The target was a gamma-butyrobetaine hydroxylase-like N-terminal domain-containing protein from Caldilineaceae.

Target sequence: MTTNPGARPQEITINRAASVMRILWLDGHASEFPLRWLRANCPCATCREERRAATMAVADPLRLTATPPPSTEVMGAEFVGQYAIRLTWSDGHATGIFPFAALRACCPCSTCNPEGMPSLVID

Starting minibinder: QRIPAALARRFLGLGSDYVYYIKDASYERLSDGRSRLRLYVRAVYRDDPDRDEPPYYIYRNFIFDGDDIIEVNWRFPLEYPNQ

The predicted pose of the binder on its target:
Amino acid sequence: MTTNPGARPQEITINRAASVMRILWLDGHASEFPLRWLRANCPCATCREERRAATMAVADPLRLTATPPPSTEVMGAEFVGQYAIRLTWSDGHATGIFPFAALRACCPCSTCNPEGMPSLVID
Amino acid sequence: QRIPAALARRFLGLGSDYVYYIKDASYERLSDGRSRLRLYVRAVYRDDPDRDEPPYYIYRNFIFDGDDIIEVNWRFPLEYPNQ
């Protein structure tokens, strides 16, 4: 766990109407993550494998792409120790554990990531 | 109206590592007709409640529009012991 105040949350808000998760960090910086981005970047093993398979599908035109879009509605949230948050999605998906340090590194604001929204990389 | 119990339990938890005690609760109607539930909770480790680390305290806030939870907030007290 990092002792960096910029990666320690002071306040976390999930606004389901606006479909965002906002984190106010202890250093005063704020990050706003669209729920669709969080779902698309879910770090669980299944979701990582699906993204790897999608990369292979670009190289293999016979690959099926008919899977339903993942849910972007959050139905629950739990802390994992003091270092991460686990989200439960409306389709029952609940295996994604989002470390705060990784979220801070991927803060999408123009100061933190001036080239746009990055991919969440845990590995 | 009241929060569906199953949904409230889902958003009240901090995870399976903790047992949670509600230390304070308040409910208020907001000026726009929505409602706020505020909780102050103490979380202790399930398997080691006397652990050397300080207890985990957190404010939880919920905004309701009718029966629907439209916002959930976790706020850590600025004063230790939430580390």

All structures and effects on binding were computed rather than measured, each outcome being a judgment of a predicted interface.

The first mutant carried F76Y, at a binder loop residue that lay against target P9, Q10 and F79 and shared a backbone hydrogen bond with Q10. With this substitution, predicted binding was far poorer, and the starting design remained the incumbent. No reliable bound structure emerged, suggesting that the added hydroxyl was hard to accommodate in these surroundings.

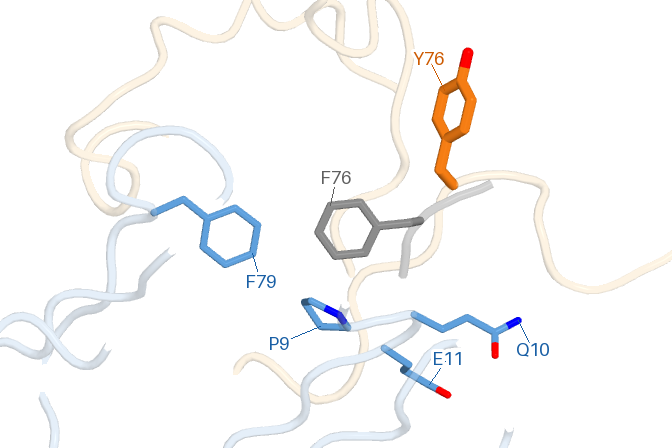
F76Y is overlaid on the earlier pose near target P9, Q10 and F79, with the old side chain gray, the new one orange and target residues blue. These views use one predicted model apiece and draw its polar contacts as dashes; the text follows the consensus of the predictions, so the two can differ.

The next mutant combined Y45R, I58F and W74D. Binder Y45 had no lasting target contact, I58 touched target F79, and W74, on the binder's fourth strand, paired with the backbone of target I12 while covering I12, I14, A77 and F79. The predicted advantage lay heavily with the incumbent. The mutant could not be placed with confidence, plausibly because aspartate brought a charge to a hydrophobic patch, although that substitution was not tested alone.

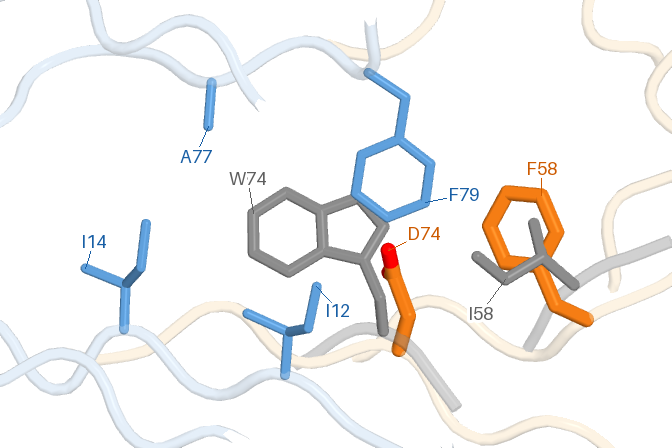
W74D and I58F are overlaid on the earlier pose beside target I12, I14, A77 and F79.

I69P, N73D and R75D all fell on the fourth strand. Binder I69 made a backbone hydrogen bond to target R16, N73 hydrogen-bonded to target E11 and T13, and R75 grazed target Q10 and E11. This mutant was predicted to bind much more loosely and found no dependable position. Proline may have distorted the strand, and the aspartates may have repelled target E11.

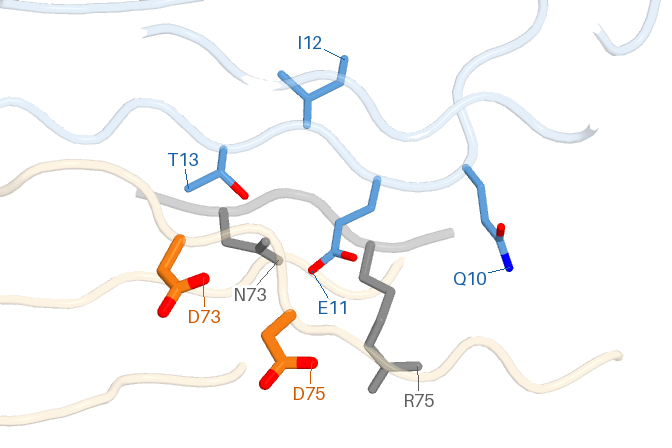
N73D and R75D are overlaid on the earlier pose along target Q10 to T13.

G13L, E71W and L78T followed. Binder G13, in the first helix, skimmed target A77 and E78, while E71 rested on target T13 and L78 on target Q10. Adding these substitutions was expected to tighten binding, and the mutant became the incumbent. W71 spanned target T13 and N15, L13 had no persistent contact, and T78 only brushed target Q10. New hydrogen bonds joined binder S16 to target E78 and binder N73 to the backbone of target I12. These bonds or the broader ring could have helped, but no single substitution could be credited.

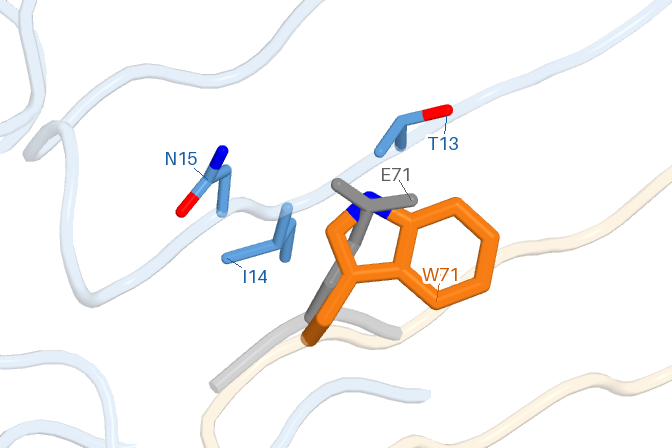
E71W is shown with target T13, I14 and N15.

Another mutant brought together S16P, Y45R and W71D, replacing the serine bonded to target E78, a tyrosine without regular contact, and the ring lying over target T13 and N15. Once these were made, computed binding was far poorer, with no credible complex. Losing the hydroxyl and the ring offered a likely explanation, though Y45R might also have disturbed the binder's own fold.

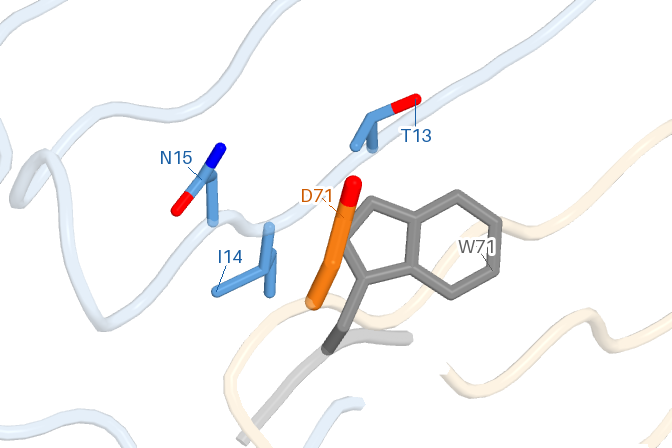
W71D is shown with target T13, I14 and N15.

L14K, I69F and V72P were tested together. Binder L14 lightly touched target G76, A77 and E78, while I69 and V72 made backbone hydrogen bonds to target R16 and I14, respectively. In predicted binding, the incumbent came out far ahead, and the mutant's placement was uncertain. Proline lacks the amide hydrogen used in strand pairing, which made V72P the leading suspect.

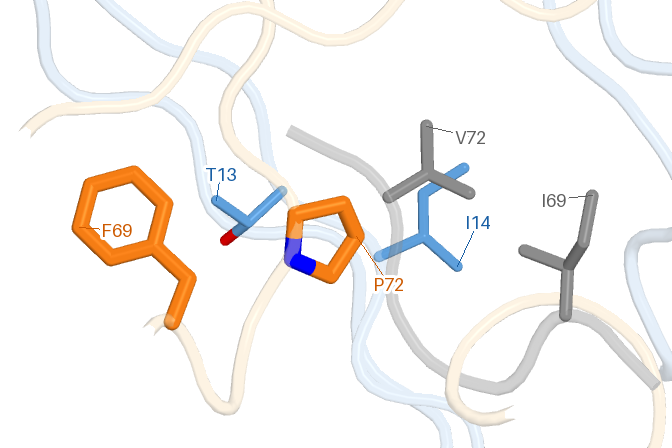
V72P and I69F appear beside target T13 and I14.

The next substitutions were D17E, Y56F and V72L. Binder D17 grazed target E78, Y56 lay against target Q82, and V72 paired with target I14. This mutant was predicted to bind much like the incumbent, which was retained. L72 kept the pairing and added packing against target I14, F56 reached target F79 as well as Q82, and E17 skimmed target V80 and G81. Binder F76 gained a backbone bond to target Q10, while N73 lost its bond to target I12. These conservative changes apparently traded contacts of similar worth.

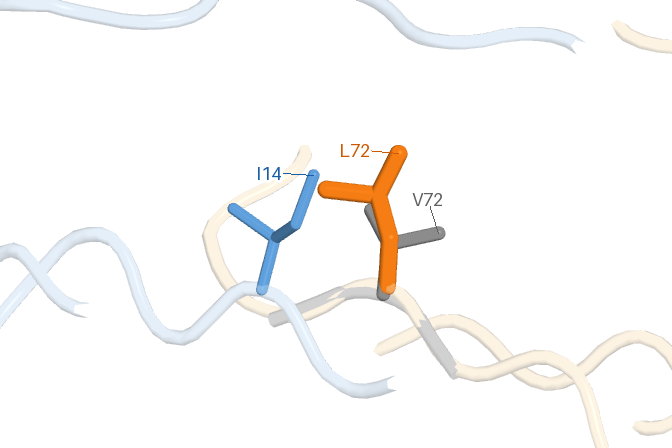
V72L is shown beside target I14.

W71E, W74L and F76Y changed three binder aromatics. W71 covered target T13 and N15, W74 covered target I12, I14, A77 and F79, and F76 met target P9, Q10 and F79. Introducing the set was expected to make binding tighter, and it was carried forward. E71 again touched target T13, and L74 kept the backbone pairing with target I12 while contacting A77, E78 and F79. Y76 lay among target P9, F79, Q82 and F100 and hydrogen-bonded to the backbone of G81. Binder D17, P54 and P55 gained contacts with target E78, Q82 and G81, respectively, although binder D68 lost its salt bridge to target R16.

F76Y alone had fared badly, so its effect evidently depended on context. The smaller residue at binder position 74 may have let the tyrosine settle, though the inherited G13L and L78T could also have mattered.

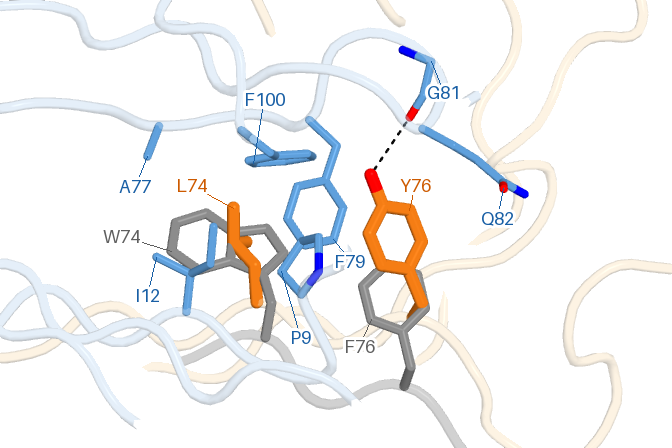
W74L and F76Y are shown among target P9, I12, A77, F79, G81, Q82 and F100.

I69Y, I70G and V72L altered binder residues whose backbones bonded to target R16, for the first two, and target I14, for the third. With these in place, modelled binding was far poorer, and no convincing complex formed. Since V72L had been tolerated earlier, suspicion fell on the flexible glycine, a poor strand former, or on the bulky tyrosine.

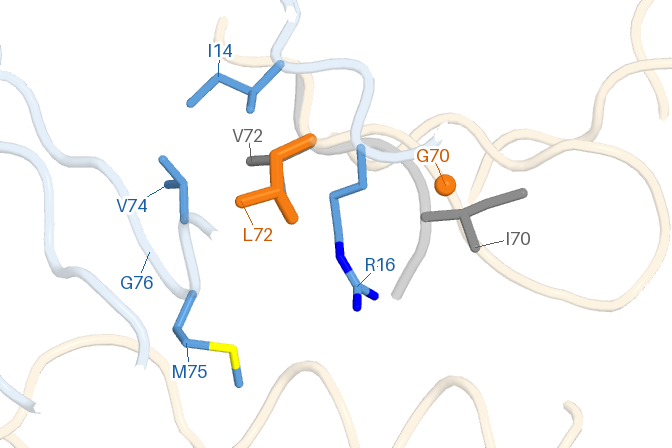
V72L and I70G are shown with target I14, R16, V74, M75 and G76.

D17M, I70H and V72S came next. Binder D17 formed a salt bridge with target R86 and a backbone hydrogen bond to target E78, despite their like charges, while I70 and V72 paired with target R16 and I14. The computed comparison strongly favored the incumbent, and the mutant had no trustworthy placement. Methionine could not keep the salt bridge, and removing two β-branched hydrophobic residues probably weakened the strand.

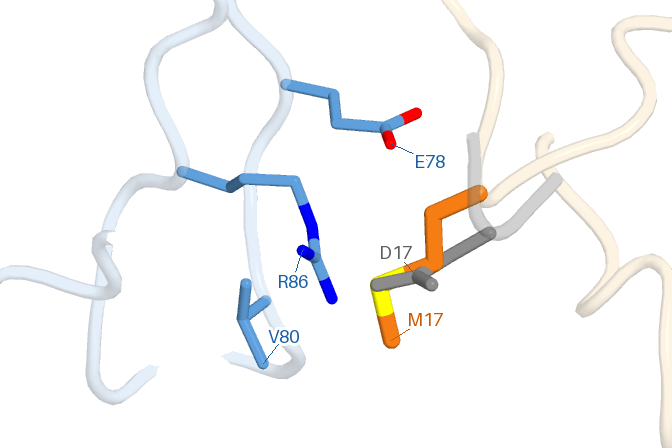
D17M is overlaid on the earlier pose near target E78, V80 and R86.

R60Y replaced an arginine on the binder's third strand that hydrogen-bonded to the backbone of target A77. The mutant was predicted to bind more tightly and became the incumbent. Tyrosine preserved that bond, and new contacts joined binder F11 to target A77, P54 to target G81 and the N82 backbone to target R8, while binder S16, P55 and N73 each gave up a contact. A stiffer, uncharged donor may have supplied the same bond at a lower cost of burial.

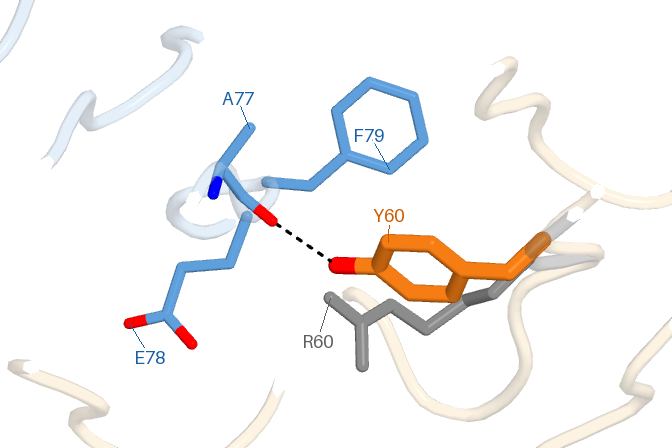
R60Y is shown with target A77, E78 and F79.

G15S, I58E and N73T were then combined. Binder G15 made a backbone hydrogen bond to target R86, I58 rested on target F79, and N73 bonded to target E11 and T13. Adding them was expected to weaken binding. S15 bonded to target E78 instead, and binder S16, D17 and Y18 lost contacts with that glutamate. T73 kept its bond to target T13 but merely touched E11, and E58 set a charge against target F79. Any of these could have contributed.

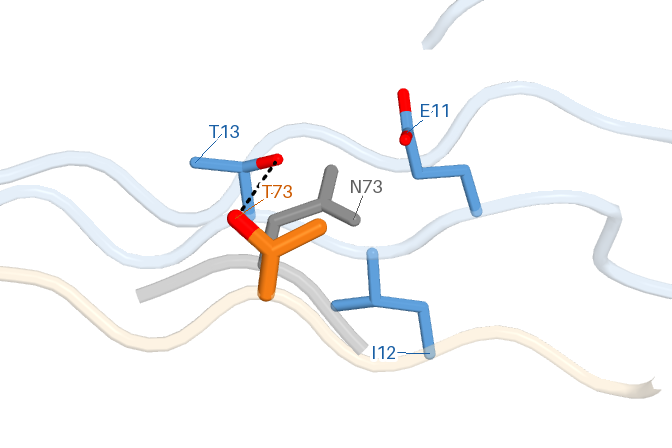
N73T is shown beside target E11, I12 and T13.

I70V shortened a binder residue paired through its backbone with target R16. With this substitution, predicted binding was comparable, and the incumbent stayed. The pairing survived, consistent with a position that needed a good strand former more than the extra carbon.

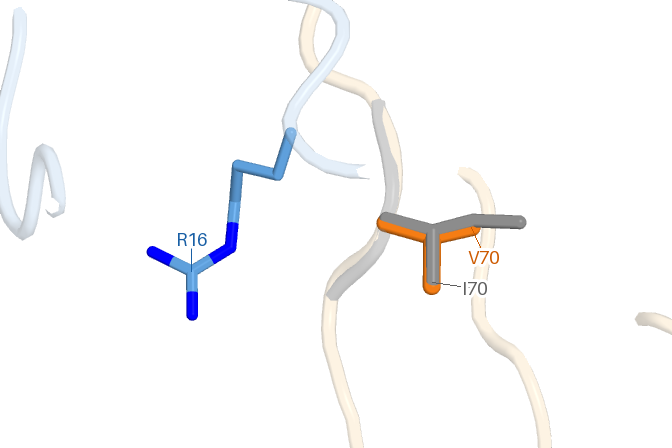
I70V is shown beside target R16.

I58M exchanged the binder's branched side chain on target F79 for an unbranched one. The predicted advantage went to the incumbent. Methionine still touched F79, and binder Y56 and Y60 gained contacts nearby, but binder Y18 lost its bond to the target F79 backbone and P54 left target G81 and Q82. Isoleucine's shape, beyond its hydrophobicity, seemed to keep the neighboring contacts aligned.

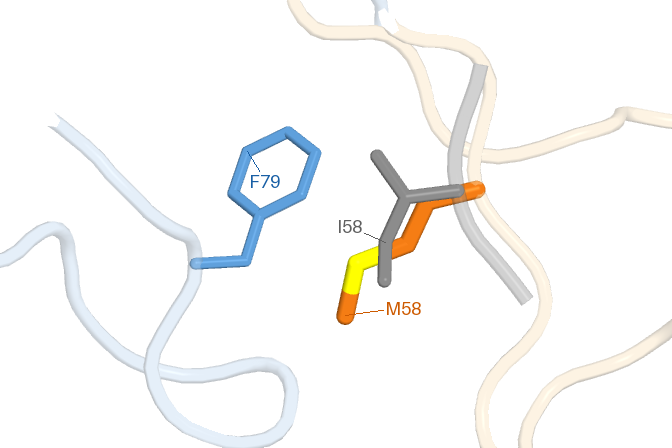
I58M is shown against target F79.

S16G removed the binder hydroxyl that hydrogen-bonded to target E78. This mutant was predicted to hold the target more loosely. Glycine scarcely reached E78, and binder P54 again left target G81 and Q82 as binder Y56 met G81. The missing bond and a more flexible loop were the likely costs.

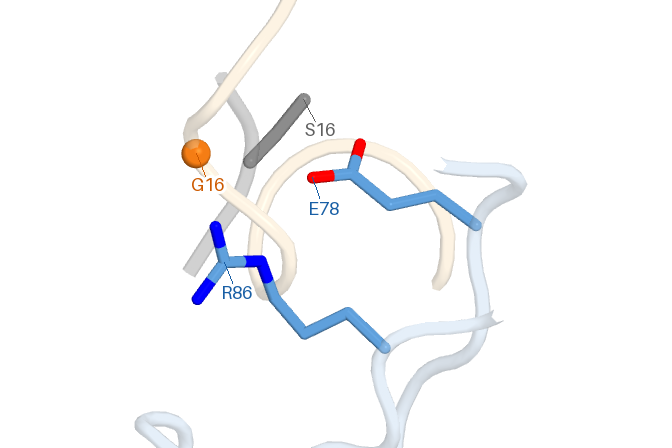
S16G is shown with target E78 and R86.

In the mutant carrying R9A, G15S and Y56F, only G15 had previously held a steady contact, its backbone bond to target R86. Making these substitutions was expected to weaken binding. S15 again bonded to target E78, binder D17 lost its backbone bond there, and F56 met target G81 as binder P54 withdrew. The recurring loop rearrangement suggested that glycine suited position 15, although G15S was never isolated.

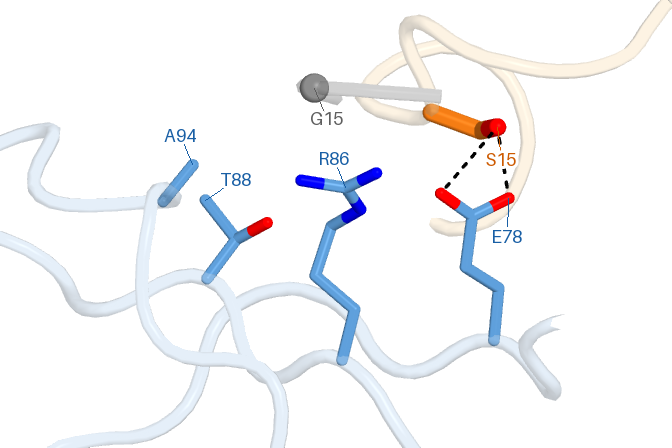
G15S is shown among target E78, R86, T88 and A94.

N82L altered a residue near the binder's C terminus that touched target Q82 and made a backbone hydrogen bond to target R8. With leucine there, computed binding was poorer. Both contacts disappeared, as did those of binder P54 with target G81 and Q82. The polar asparagine may have helped position the tail against the target.

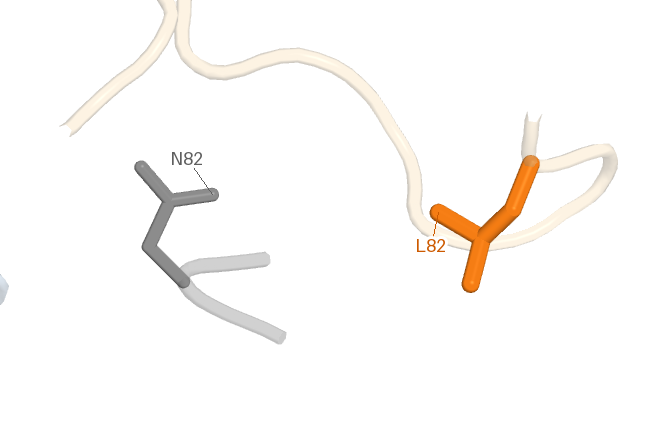
N82L is shown with the old binder overlaid on the new pose and no target residue near enough to draw.

P55V, Y60T and P81L were made together. Binder P55 grazed target F79 and G81, Y60 bonded to the target A77 backbone, and P81 skimmed target R8 and Q82. In predicted binding, the incumbent led by a wide margin. V55 and T60 made no lasting contact, while L81 met target Q10 and L26. Despite some gains elsewhere, binder Y20 lost its bond to target E78 and P54 lost its packing. Threonine was probably too short to reach target A77, and removing the prolines may have loosened their loops.

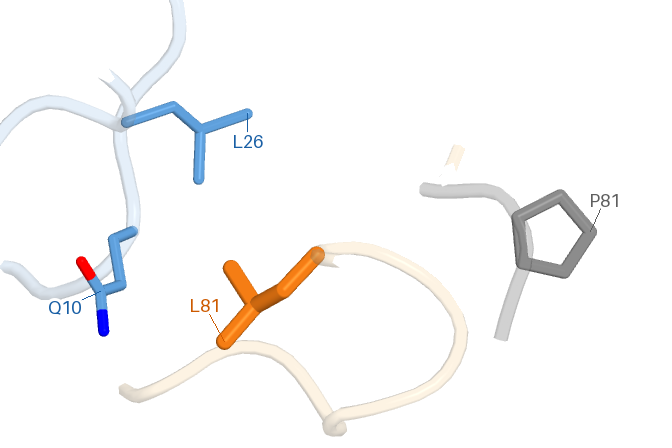
P81L is shown near target Q10 and L26, with the old binder overlaid on the new pose.

The best design overall carried G13L, R60Y, W74L, F76Y and L78T, and its predicted binding was far better than that of the starting design.

Its sequence was: QRIPAALARRFLLLGSDYVYYIKDASYERLSDGRSRLRLYVRAVYRDDPDRDEPPYYIYYNFIFDGDDIIEVNLRYPTEYPNQ

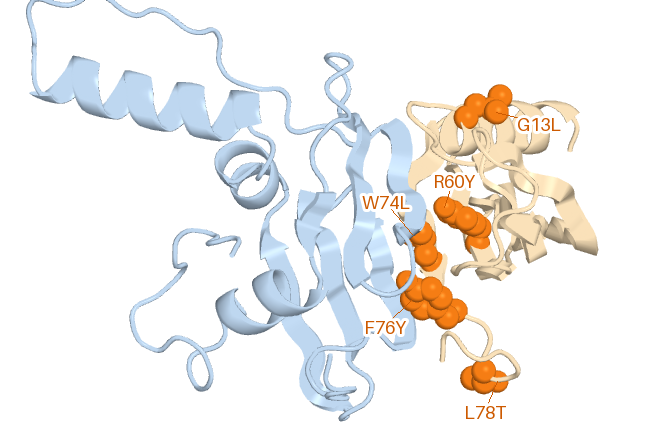
The whole final complex is shown with the target pale blue, the binder pale orange and the side chains that differ from the start as orange spheres.

The predictions favored a binder whose residues 69 to 74 ran as a strand along target I12 to R16, with isoleucine or valine at 70, valine or leucine at 72, and asparagine at 73 bonding to target E11 and T13. Around target A77 to Q82, they favored branched, hydrophobic I58, a tyrosine donor at 60, and L74 together with Y76. Binder P54 rested on the same stretch, and its contacts vanished in several weaker mutants. Target E78 and R86 were best served by a polar loop of binder G15, S16 and D17, supported by Y18 and Y20, while binder N82 held the tail near target R8. The changes to avoid, several inferred only from combined substitutions, were proline or glycine in the pairing strand, acidic residues facing target F79 or E11, shortened hydrogen-bonding side chains at binder positions 16 and 60, and Y76 without its accompanying substitutions.